Minibinder mutations against coenzyme F420 glutamate ligase

The target was coenzyme F420-0:L-glutamate ligase/coenzyme F420-1:gamma-L-glutamate ligase from Actinomycetota, an enzyme that adds glutamates to the cofactor F420.

Target sequence: MTTSSLSGFALEPFPTVTEGDDLAGLITAALREQHIELQHGDILVVASKVVSIAEKRRVDLATVTPGPDALALSAATGKPAEITELILAESQTHFLATPSGPIIARHRLGYQLTSAGIDRDGPDGAWLLPTDPDASARHLRDAITAATGTIVAVVIADSDGRADRRGATVISIGAAGIAPLRVTEHTEPGGRTKEQEETFTDMVAAAAGLILGQRGRGVPVVVLRGIAYEASDDGVRSMLHHGIRP

Its site comprised a strand and loop running from Thr93 to Pro99, neighbouring strand residues Ile104 to Arg106 and Gln112, a helix bearing Ala76, and the tail from Ile244 to Pro246. Every structure and binding effect described here was computed, and none was measured.

Starting binder, 67 residues: HEQRFIFNNKEYNAKQLAEYLISLINEYAPDDKAAQKAARELQKTIDEGDEKKLSALVTRVVLQHFV

Predicted starting complex, target first:
């Protein structure tokens, strides 16, 4: 299954998303207003930030009471104690940190992310990840298909750094209608068969990232077209590793 | 001047964390070939005494296999 070319475009302009908004409704209204017809097989890549906003995932830091572990982590890393409390509350396992460095934690849903995906909202707030990004992707896909009559895939994308590089990339945290892992087989000269695994929805998210822009300033919805993929509702969580657990 | 790590609410230097990771791999992942290779790399790097290399390796091993 091979893509030889692809195209992409932003849904621009896009309205400012506020807490409680019907995100699928905003997307379909933007499509109508801009006279954009989706095609079967289009992939809509949606920024995690606007999903979290629509799902009311903001925490007012003034309401956070750090526990002893959060206070200790705050003292050791220099991070605000309210933030370390949220990181611990959202994490499935512990973490790796260095003094004055990032805290890298495994989110309750299994993602390995800086600060468990928590994103500051000014001095007094923070955004948590969507509660279930694969479910959010399914909801968006179902609503968009119902409104447009078009079979589409949805990928929810989030920015995160990689340990071996400067800067940030874009990865998937939720997916619907598209297999998150692509497995291919090929025969080498001499008859040997090799199997290759691709984190395919991460590749899709990274491609859309070229248009989504940087955190807090990008266009939140991108349409990618012409990508060959397998349909699946397995979700991004189906491709996540389990770490070593004592 | 040594690099400090905080792993699961406890503080380590690179050697301490490397030795702890080796023990965890051997106890909880004895049949995991990738983890066992990582444990051998950790031990080899401990033996070489290159603290900078060990710090980088410890970070990679924690992120690939534990976090």
């Amino acid at each position: 299954m091979t893509t030889s070319s692809l195209s992409g475009f932003a849904l621009e302009p896009f309205p400012t998303v506020t807490e409680g908004d019907d995100l699928a409704g905003l997307i379909t209204a933007a499509l109508r207003e801009q006279h954009i017809e989706l095609q079967h097989g289009d992939i809509l890549v949606v920024a995690s930030k606007v999903v979290s906003i629509a799902e009311k995932r903001r925490v007012d830091l003034a309401t956070v009471t750090p526990g002893p572990d959060a206070l200790a982590l705050s003292a050791a890393t220099g991070k605000p104690a309210e933030i370390t409390e949220l990181i611990l509350a959202e994490s499935q396992t512990h973490f790796l940190a260095t003094p004055s460095g990032p805290i890298i934690a495994r989110h309750r849903l299994g993602y390995q992310l800086t600060s468990a995906g928590i994103d500051r909202d000014g001095p007094d707030g923070a955004w948590l990840l969507p509660t279930d990004p694969d479910a959010s992707a399914r909801h968006l896909r179902d609503a968009i298909t119902a409104a447009t009559g078009t079979i589409v895939a949805v990928v929810i994308a989030d920015s995160d750094g990689r340990a071996d590089r400067r800067g940030a990339t874009v990865i998937s945290i939720g997916a619907a209608g598209i297999a998150p892992l692509r497995v291919t087989e090929h025969t080498e000269p001499g008859g040997r068969t090799k199997e290759q695994e691709e984190t395919f929805t991460d590749m899709v998210a990274a491609a859309a990232g070229l248009i989504l822009g940087q955190r807090g300033r990008g266009v939140p919805v991108v349409v990618l077209r012409g990508i060959a993929y397998e349909a699946s509702d397995d979700g991004v969580r189906s491709m996540l590793h389990h770490g070593i657990r004592p | 001047h040594e690099q400090r790590f905080i792993f699961n609410n406890k503080e380590y230097n690179a050697k301490q964390l490397a030795e702890y990771l080796i023990s965890l791999i051997n106890e909880y992942a004895p049949d995991d070939k990738a983890a066992q290779k990582a444990a051998r790399e950790l031990q080899k790097t401990i033996d070489e005494g290159d603290e900078k290399k060990l710090s980088a390796l410890v970070t990679r091993v924690v992120l690939q296999h534990f976090v």

The binder laid its first strand alongside the target's strand, while its first helix, the following loop and the end of its third helix met the tail. Each mutant was made from, and compared with, the best design so far, called the incumbent.

Mutant 1. Note on threonine in place of binder Val62: predicted binding went up. Both residues lay against target Leu96 from the third helix, and binder Leu24 lost its contact with target Pro246. Threonine keeps valine's branched shape while adding a hydroxyl, but no new hydrogen bond to the target appeared, so the contacts left the gain unexplained. This mutant became the incumbent.

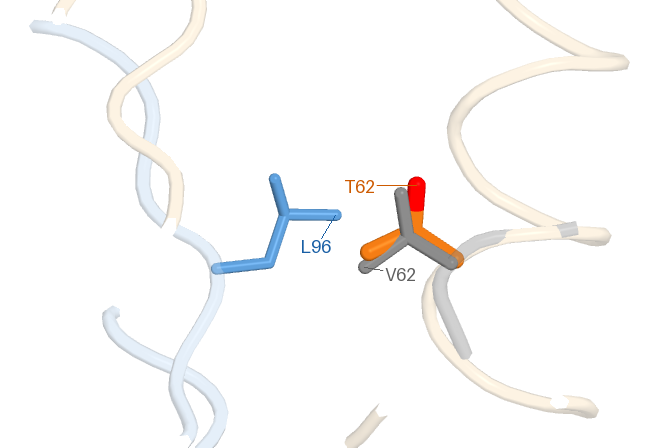
Threonine in place of Val62 beside target Leu96, with the old side chain gray, the new one orange and target residues blue, as in all close-ups. Here and below, any dashes link polar atoms that lie close in one sampled model; the text follows the consensus of the predictions, so the two can differ.

Mutant 2. Methionine in place of binder Leu63 was predicted to make the binder neither tighter nor looser than the incumbent. From the third helix, leucine had touched target Leu96, Ile104 and Gln112. Methionine touched Phe95 and Ile104 and kept the backbone hydrogen bond to Gln112, while the binder's first strand traded several contacts. A flexible nonpolar chain seemed an adequate substitute, but leucine stayed.

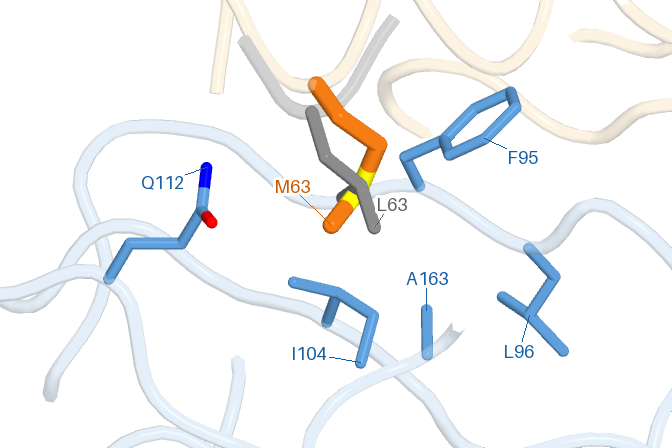
Methionine in place of Leu63, with target Phe95, Leu96, Ile104, Gln112 and Ala163.

Mutant 3. Leucine in place of binder Phe5 appeared inconsequential for predicted binding. This first-strand residue kept target Leu96 but let go of Thr98, as did binder Ile6, while binder Thr59 gained Leu96. A smaller hydrophobic group apparently served as well as the ring. The incumbent was unchanged.

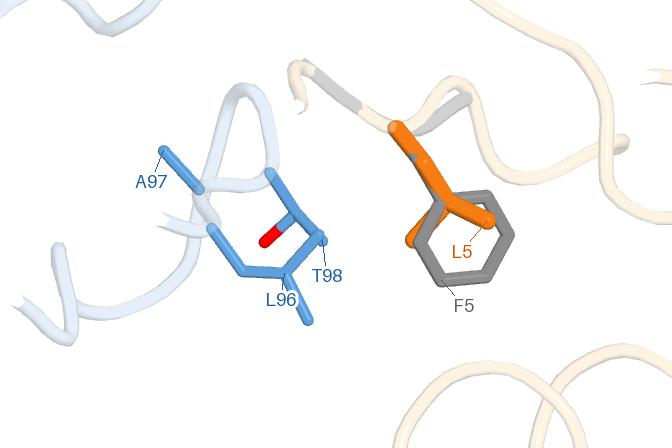
Leucine in place of Phe5, with target Leu96, Ala97 and Thr98.

Mutant 4. Note on phenylalanine in place of binder Arg4: predicted binding stayed put. Arginine, just before the first strand, had rested on target Pro99, and the ring reached Ala76 as well. Binder Ile6 exchanged target Thr98 for Leu73. The added nonpolar contact brought no net benefit and was not carried forward.

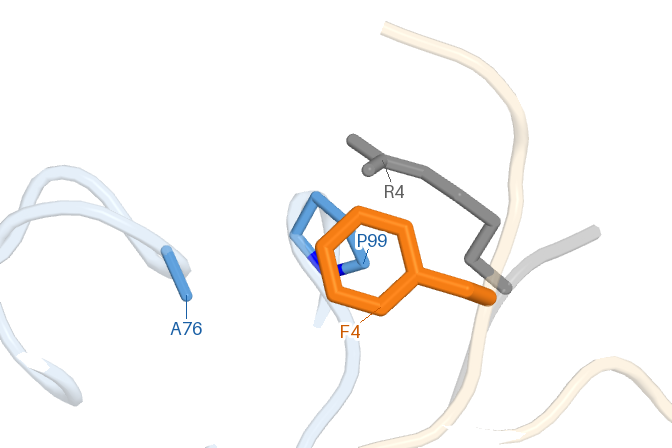
Phenylalanine in place of Arg4, with target Ala76 and Pro99.

Mutant 5. Leucine in place of binder Ala29 likely made for a looser binder, by prediction. Alanine, in the loop after the first helix, had nestled against target Ile244, whereas leucine found no stable partner. The backbone hydrogen bonds from binder His65 to target Ile244 and from binder Phe66 to target Arg245 also vanished. The extra bulk may have displaced the tail, and alanine was retained.

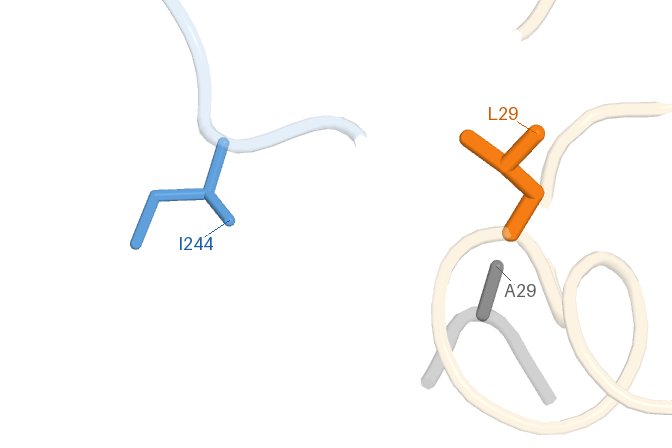
Leucine in place of Ala29, with target Ile244.

Mutant 6. Glutamine in place of binder Ala29 appeared detrimental to predicted binding. It still touched target Ile244, and binder Leu24 regained target Pro246, so lost contacts did not account for the decline. With both a nonpolar and a polar replacement faring worse, size was the more plausible problem. The mutation was dropped.

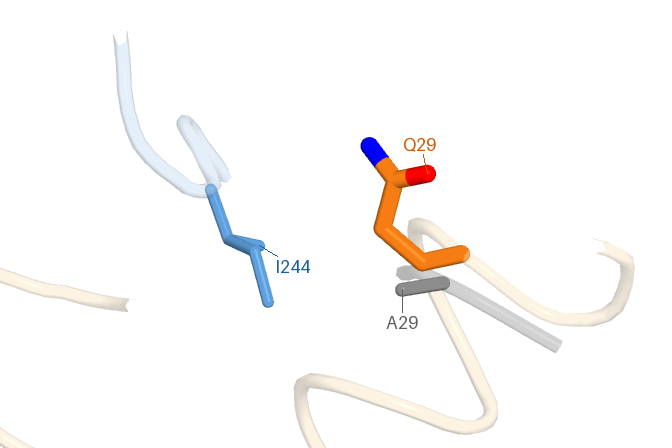
Glutamine in place of Ala29, with target Ile244.

Mutant 7. Note on lysine in place of binder Leu63: predicted binding went down sharply. The backbone bond to target Gln112 survived, but the side chain left Leu96, Ile104 and Gln112 for Ala163. Binder Val67 picked up target Ile104. Since methionine had been tolerated, the likely fault was a charge in largely nonpolar surroundings. Leucine remained.

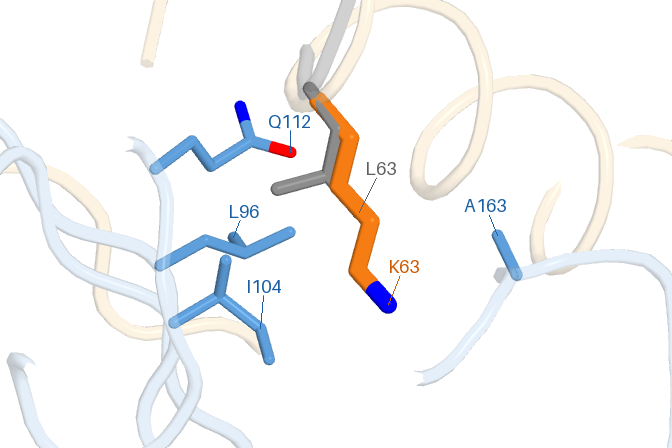
Lysine in place of Leu63, with target Leu96, Ile104, Gln112 and Ala163.

Mutant 8. Tyrosine in place of binder Leu63 was expected to make the binder much looser than the incumbent. It kept target Ile104 and the backbone bond to Gln112, reached Ala163, and stopped packing against Leu96 and Gln112. Methionine had given up those same two contacts at no evident cost, which suggested that the rigid, hydroxyl-tipped ring itself fitted poorly. It was not kept.

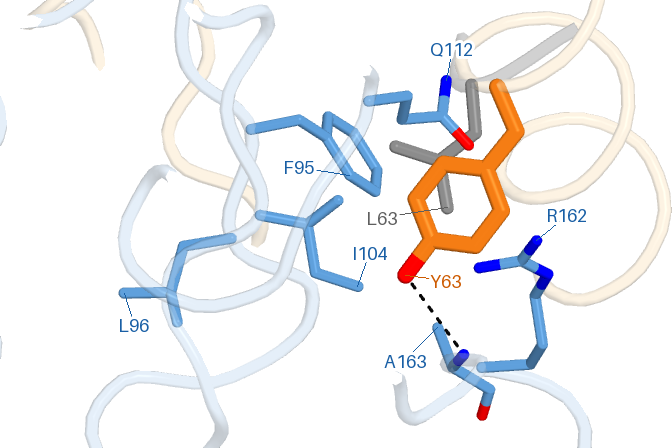
Tyrosine in place of Leu63, with target Phe95, Leu96, Ile104, Gln112, Arg162 and Ala163.

Mutant 9. Glutamate in place of binder Phe66 appeared highly detrimental to predicted binding. At the end of the third helix, phenylalanine had covered target Ile244 and hydrogen-bonded through its backbone to Arg245. The mutant could not be placed reliably on the target, so its contacts were unknown. A carboxylate was presumably a poor partner for isoleucine. The incumbent stood.

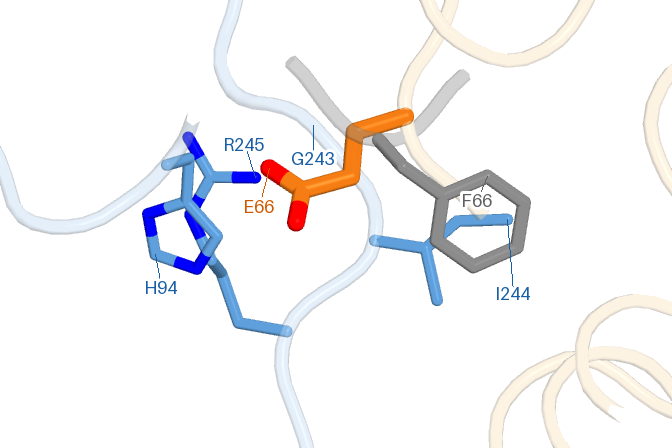
Glutamate in place of Phe66, overlaid on the incumbent's pose, with target His94, Gly243, Ile244 and Arg245.

Mutant 10. Note on glycine in place of binder Leu24: predicted binding held steady. In the incumbent, this first-helix residue only grazed target Ile244 and Pro246, and glycine did likewise. Binder Tyr20 and Phe66 gained contact with Pro246, perhaps making up for the missing side chain. Leucine was left in place.

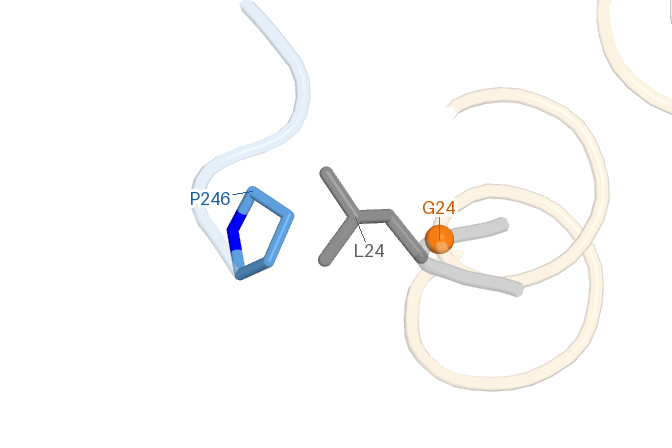
Glycine in place of Leu24, with target Pro246.

Mutant 11. Glutamine in place of binder Tyr28 was predicted to loosen binding. Tyrosine had lain against target Arg245 and Pro246 from the first helix, but glutamine merely brushed Ile244 and Arg245. Binder Phe66 lost its backbone bond to Arg245, although binder Leu24 regained Pro246. A broad aromatic face probably supported the arginine and proline better than a slender amide, and tyrosine stayed.

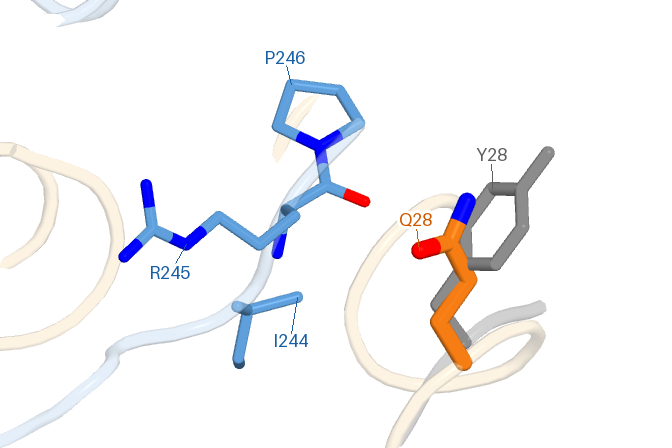
Glutamine in place of Tyr28, with target Ile244, Arg245 and Pro246.

Mutant 12. Leucine in place of binder Ala35 appeared harmful to predicted binding. Alanine, on the second helix, had scarcely reached target Ile244. Leucine made contact with it, as did binder Tyr28, but binder Ala29 lost it and binder Phe66 lost its bond to target Arg245. The new bulk seemed to disturb the tail's seating, and the mutation was discarded.

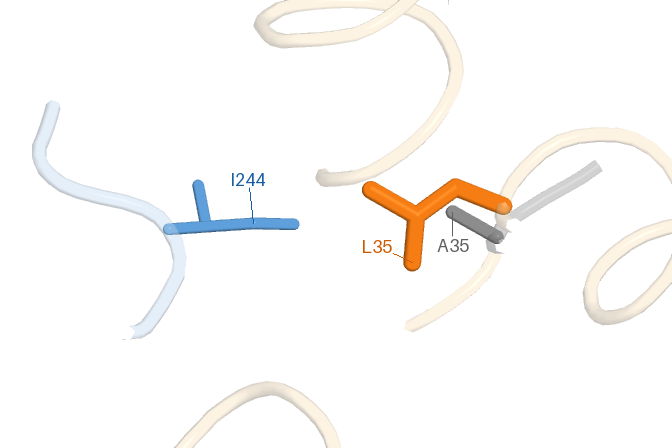
Leucine in place of Ala35, with target Ile244.

Mutant 13. Note on asparagine in place of binder Ala29: predicted binding went down. Contact with target Ile244 persisted and binder Leu24 regained target Pro246, but the bond from binder Phe66 to target Arg245 disappeared. Like leucine and glutamine, asparagine is larger than alanine, which again suggested limited room. The incumbent was kept.

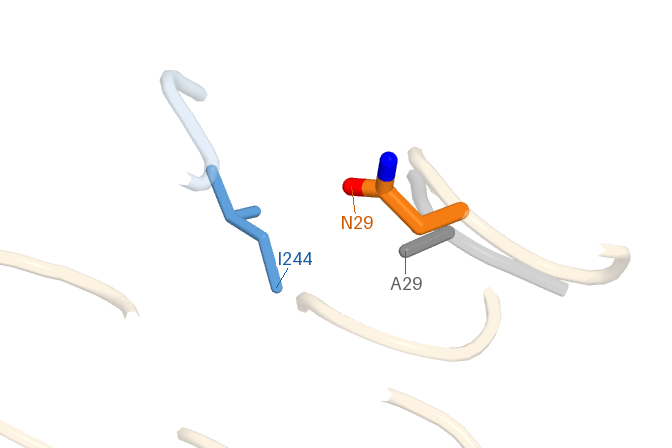
Asparagine in place of Ala29, with target Ile244.

Mutant 14. Glutamate in place of binder Val67 likely made the binder far looser, according to the prediction. This C-terminal valine had sat among target His94, Phe95, Ala105 and Gln112, with a backbone hydrogen bond to Arg106. No trustworthy binding arrangement emerged for the mutant. Despite the nearby arginine, a longer, charged side chain presumably did not suit this niche. Valine remained.

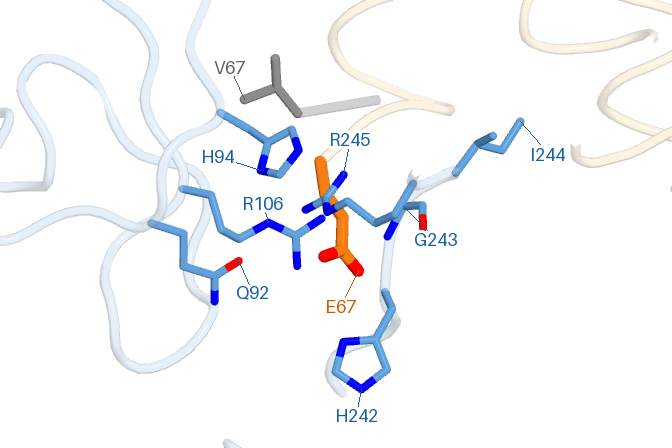
Glutamate in place of Val67, overlaid on the incumbent's pose, with target Gln92, His94, Arg106 and His242 to Arg245.

Mutant 15. Tyrosine in place of binder His65 appeared beneficial to predicted binding. Histidine, on the third helix, had held target Ile244 through a hydrogen bond between backbones. Tyrosine kept that bond and also packed against the isoleucine, with no contacts lost elsewhere. The larger ring probably helped by covering more nonpolar surface. This mutant, carrying Thr62 and Tyr65, became the incumbent.

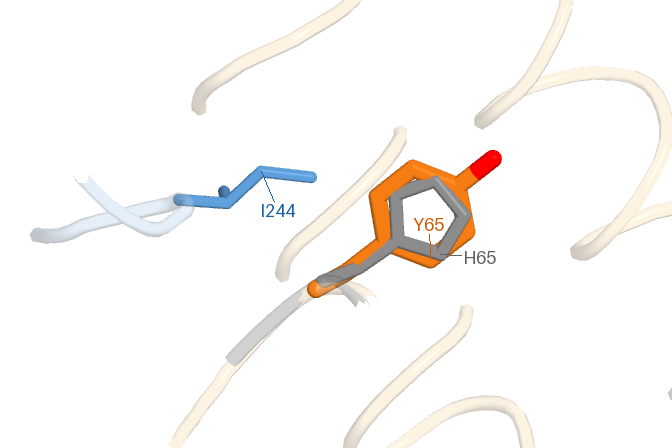
Tyrosine in place of His65, with target Ile244.

Mutant 16. Note on tyrosine in place of binder Asn8: predicted binding fell steeply. In the loop after the first strand, asparagine had touched target His94 and hydrogen-bonded to the Phe95 backbone through both its main chain and its side chain. Tyrosine touched Thr93 and His94 and bonded to the latter, but the Phe95 bonds were gone, as was binder Phe66's bond to target Arg245. A compact amide seemed better suited to the strand edge, so asparagine stayed.

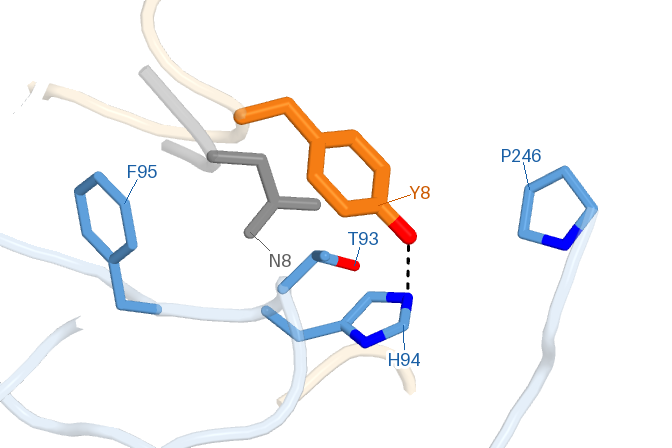
Tyrosine in place of Asn8, with target Thr93, His94, Phe95 and Pro246.

Mutant 17. Isoleucine in place of binder Thr59 was predicted to make a tighter binder. From the third helix, threonine had only skimmed target Leu96 and Ala163, whereas isoleucine settled against Phe95 and Ala97. Binder Phe5 moved from target Leu96 and Thr98 to that same pair, binder Gln3 bonded to the Ala97 backbone, and binder Ile6 left target Ala76. Methionine at 63 had caused a similar rearrangement without benefit, so isoleucine's own nonpolar packing was the likelier source of the gain. This mutant became the incumbent.

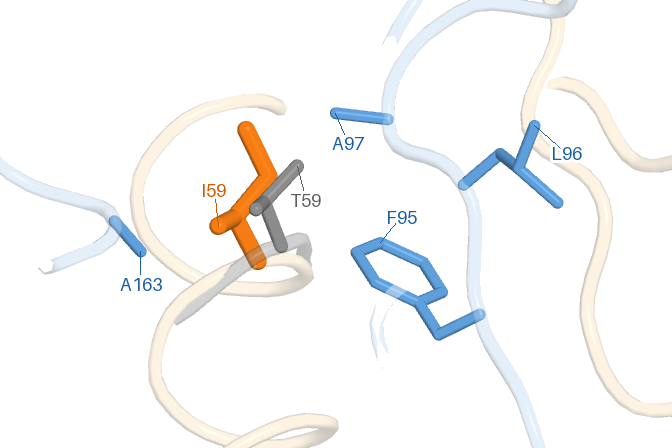
Isoleucine in place of Thr59, with target Phe95, Leu96, Ala97 and Ala163.

The best design overall carried Ile59, Thr62 and Tyr65, and was predicted to bind far better than the starting binder.

Final sequence: HEQRFIFNNKEYNAKQLAEYLISLINEYAPDDKAAQKAARELQKTIDEGDEKKLSALVIRVTLQYFV

Its interface was modelled with confidence. The strand pairing had slipped by one residue from the start, with binder Ile6 now bonded to target Leu96 and binder Asn8 to target His94.

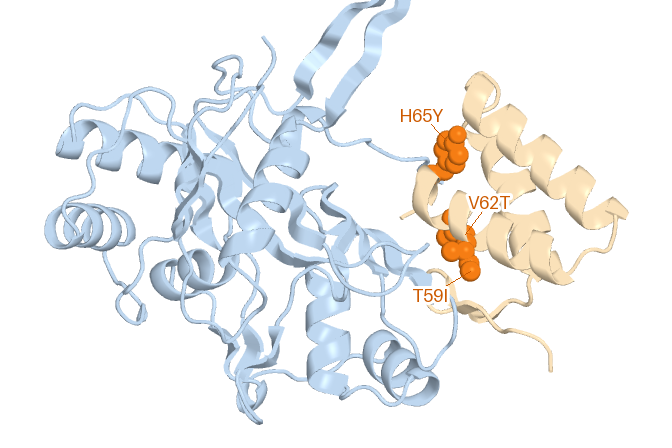
The whole final complex, with the target pale blue, the binder pale orange and the side chains that differ from the start as orange spheres.

Along the target's strand, the predictions favored backbone pairing through binder positions 6 and 8, with asparagine's small amide at 8. Over target Phe95, Ala97 and Ile104 they favored nonpolar side chains: phenylalanine or leucine at binder position 5, isoleucine at 59, leucine or methionine at 63, and valine at 67. Threonine was preferred to valine at 62, for unclear reasons.

Around the target's Ile244 to Pro246 tail, they favored aromatic rings at binder positions 28, 65 and 66, with alanines leaving room at 29 and 35. Positions 4 and 24 tolerated the changes tried. The mutations to avoid were added bulk at 29 or 35, glutamine at 28 and, above all, tyrosine at 8 or 63, lysine at 63, and glutamate at 66 or 67.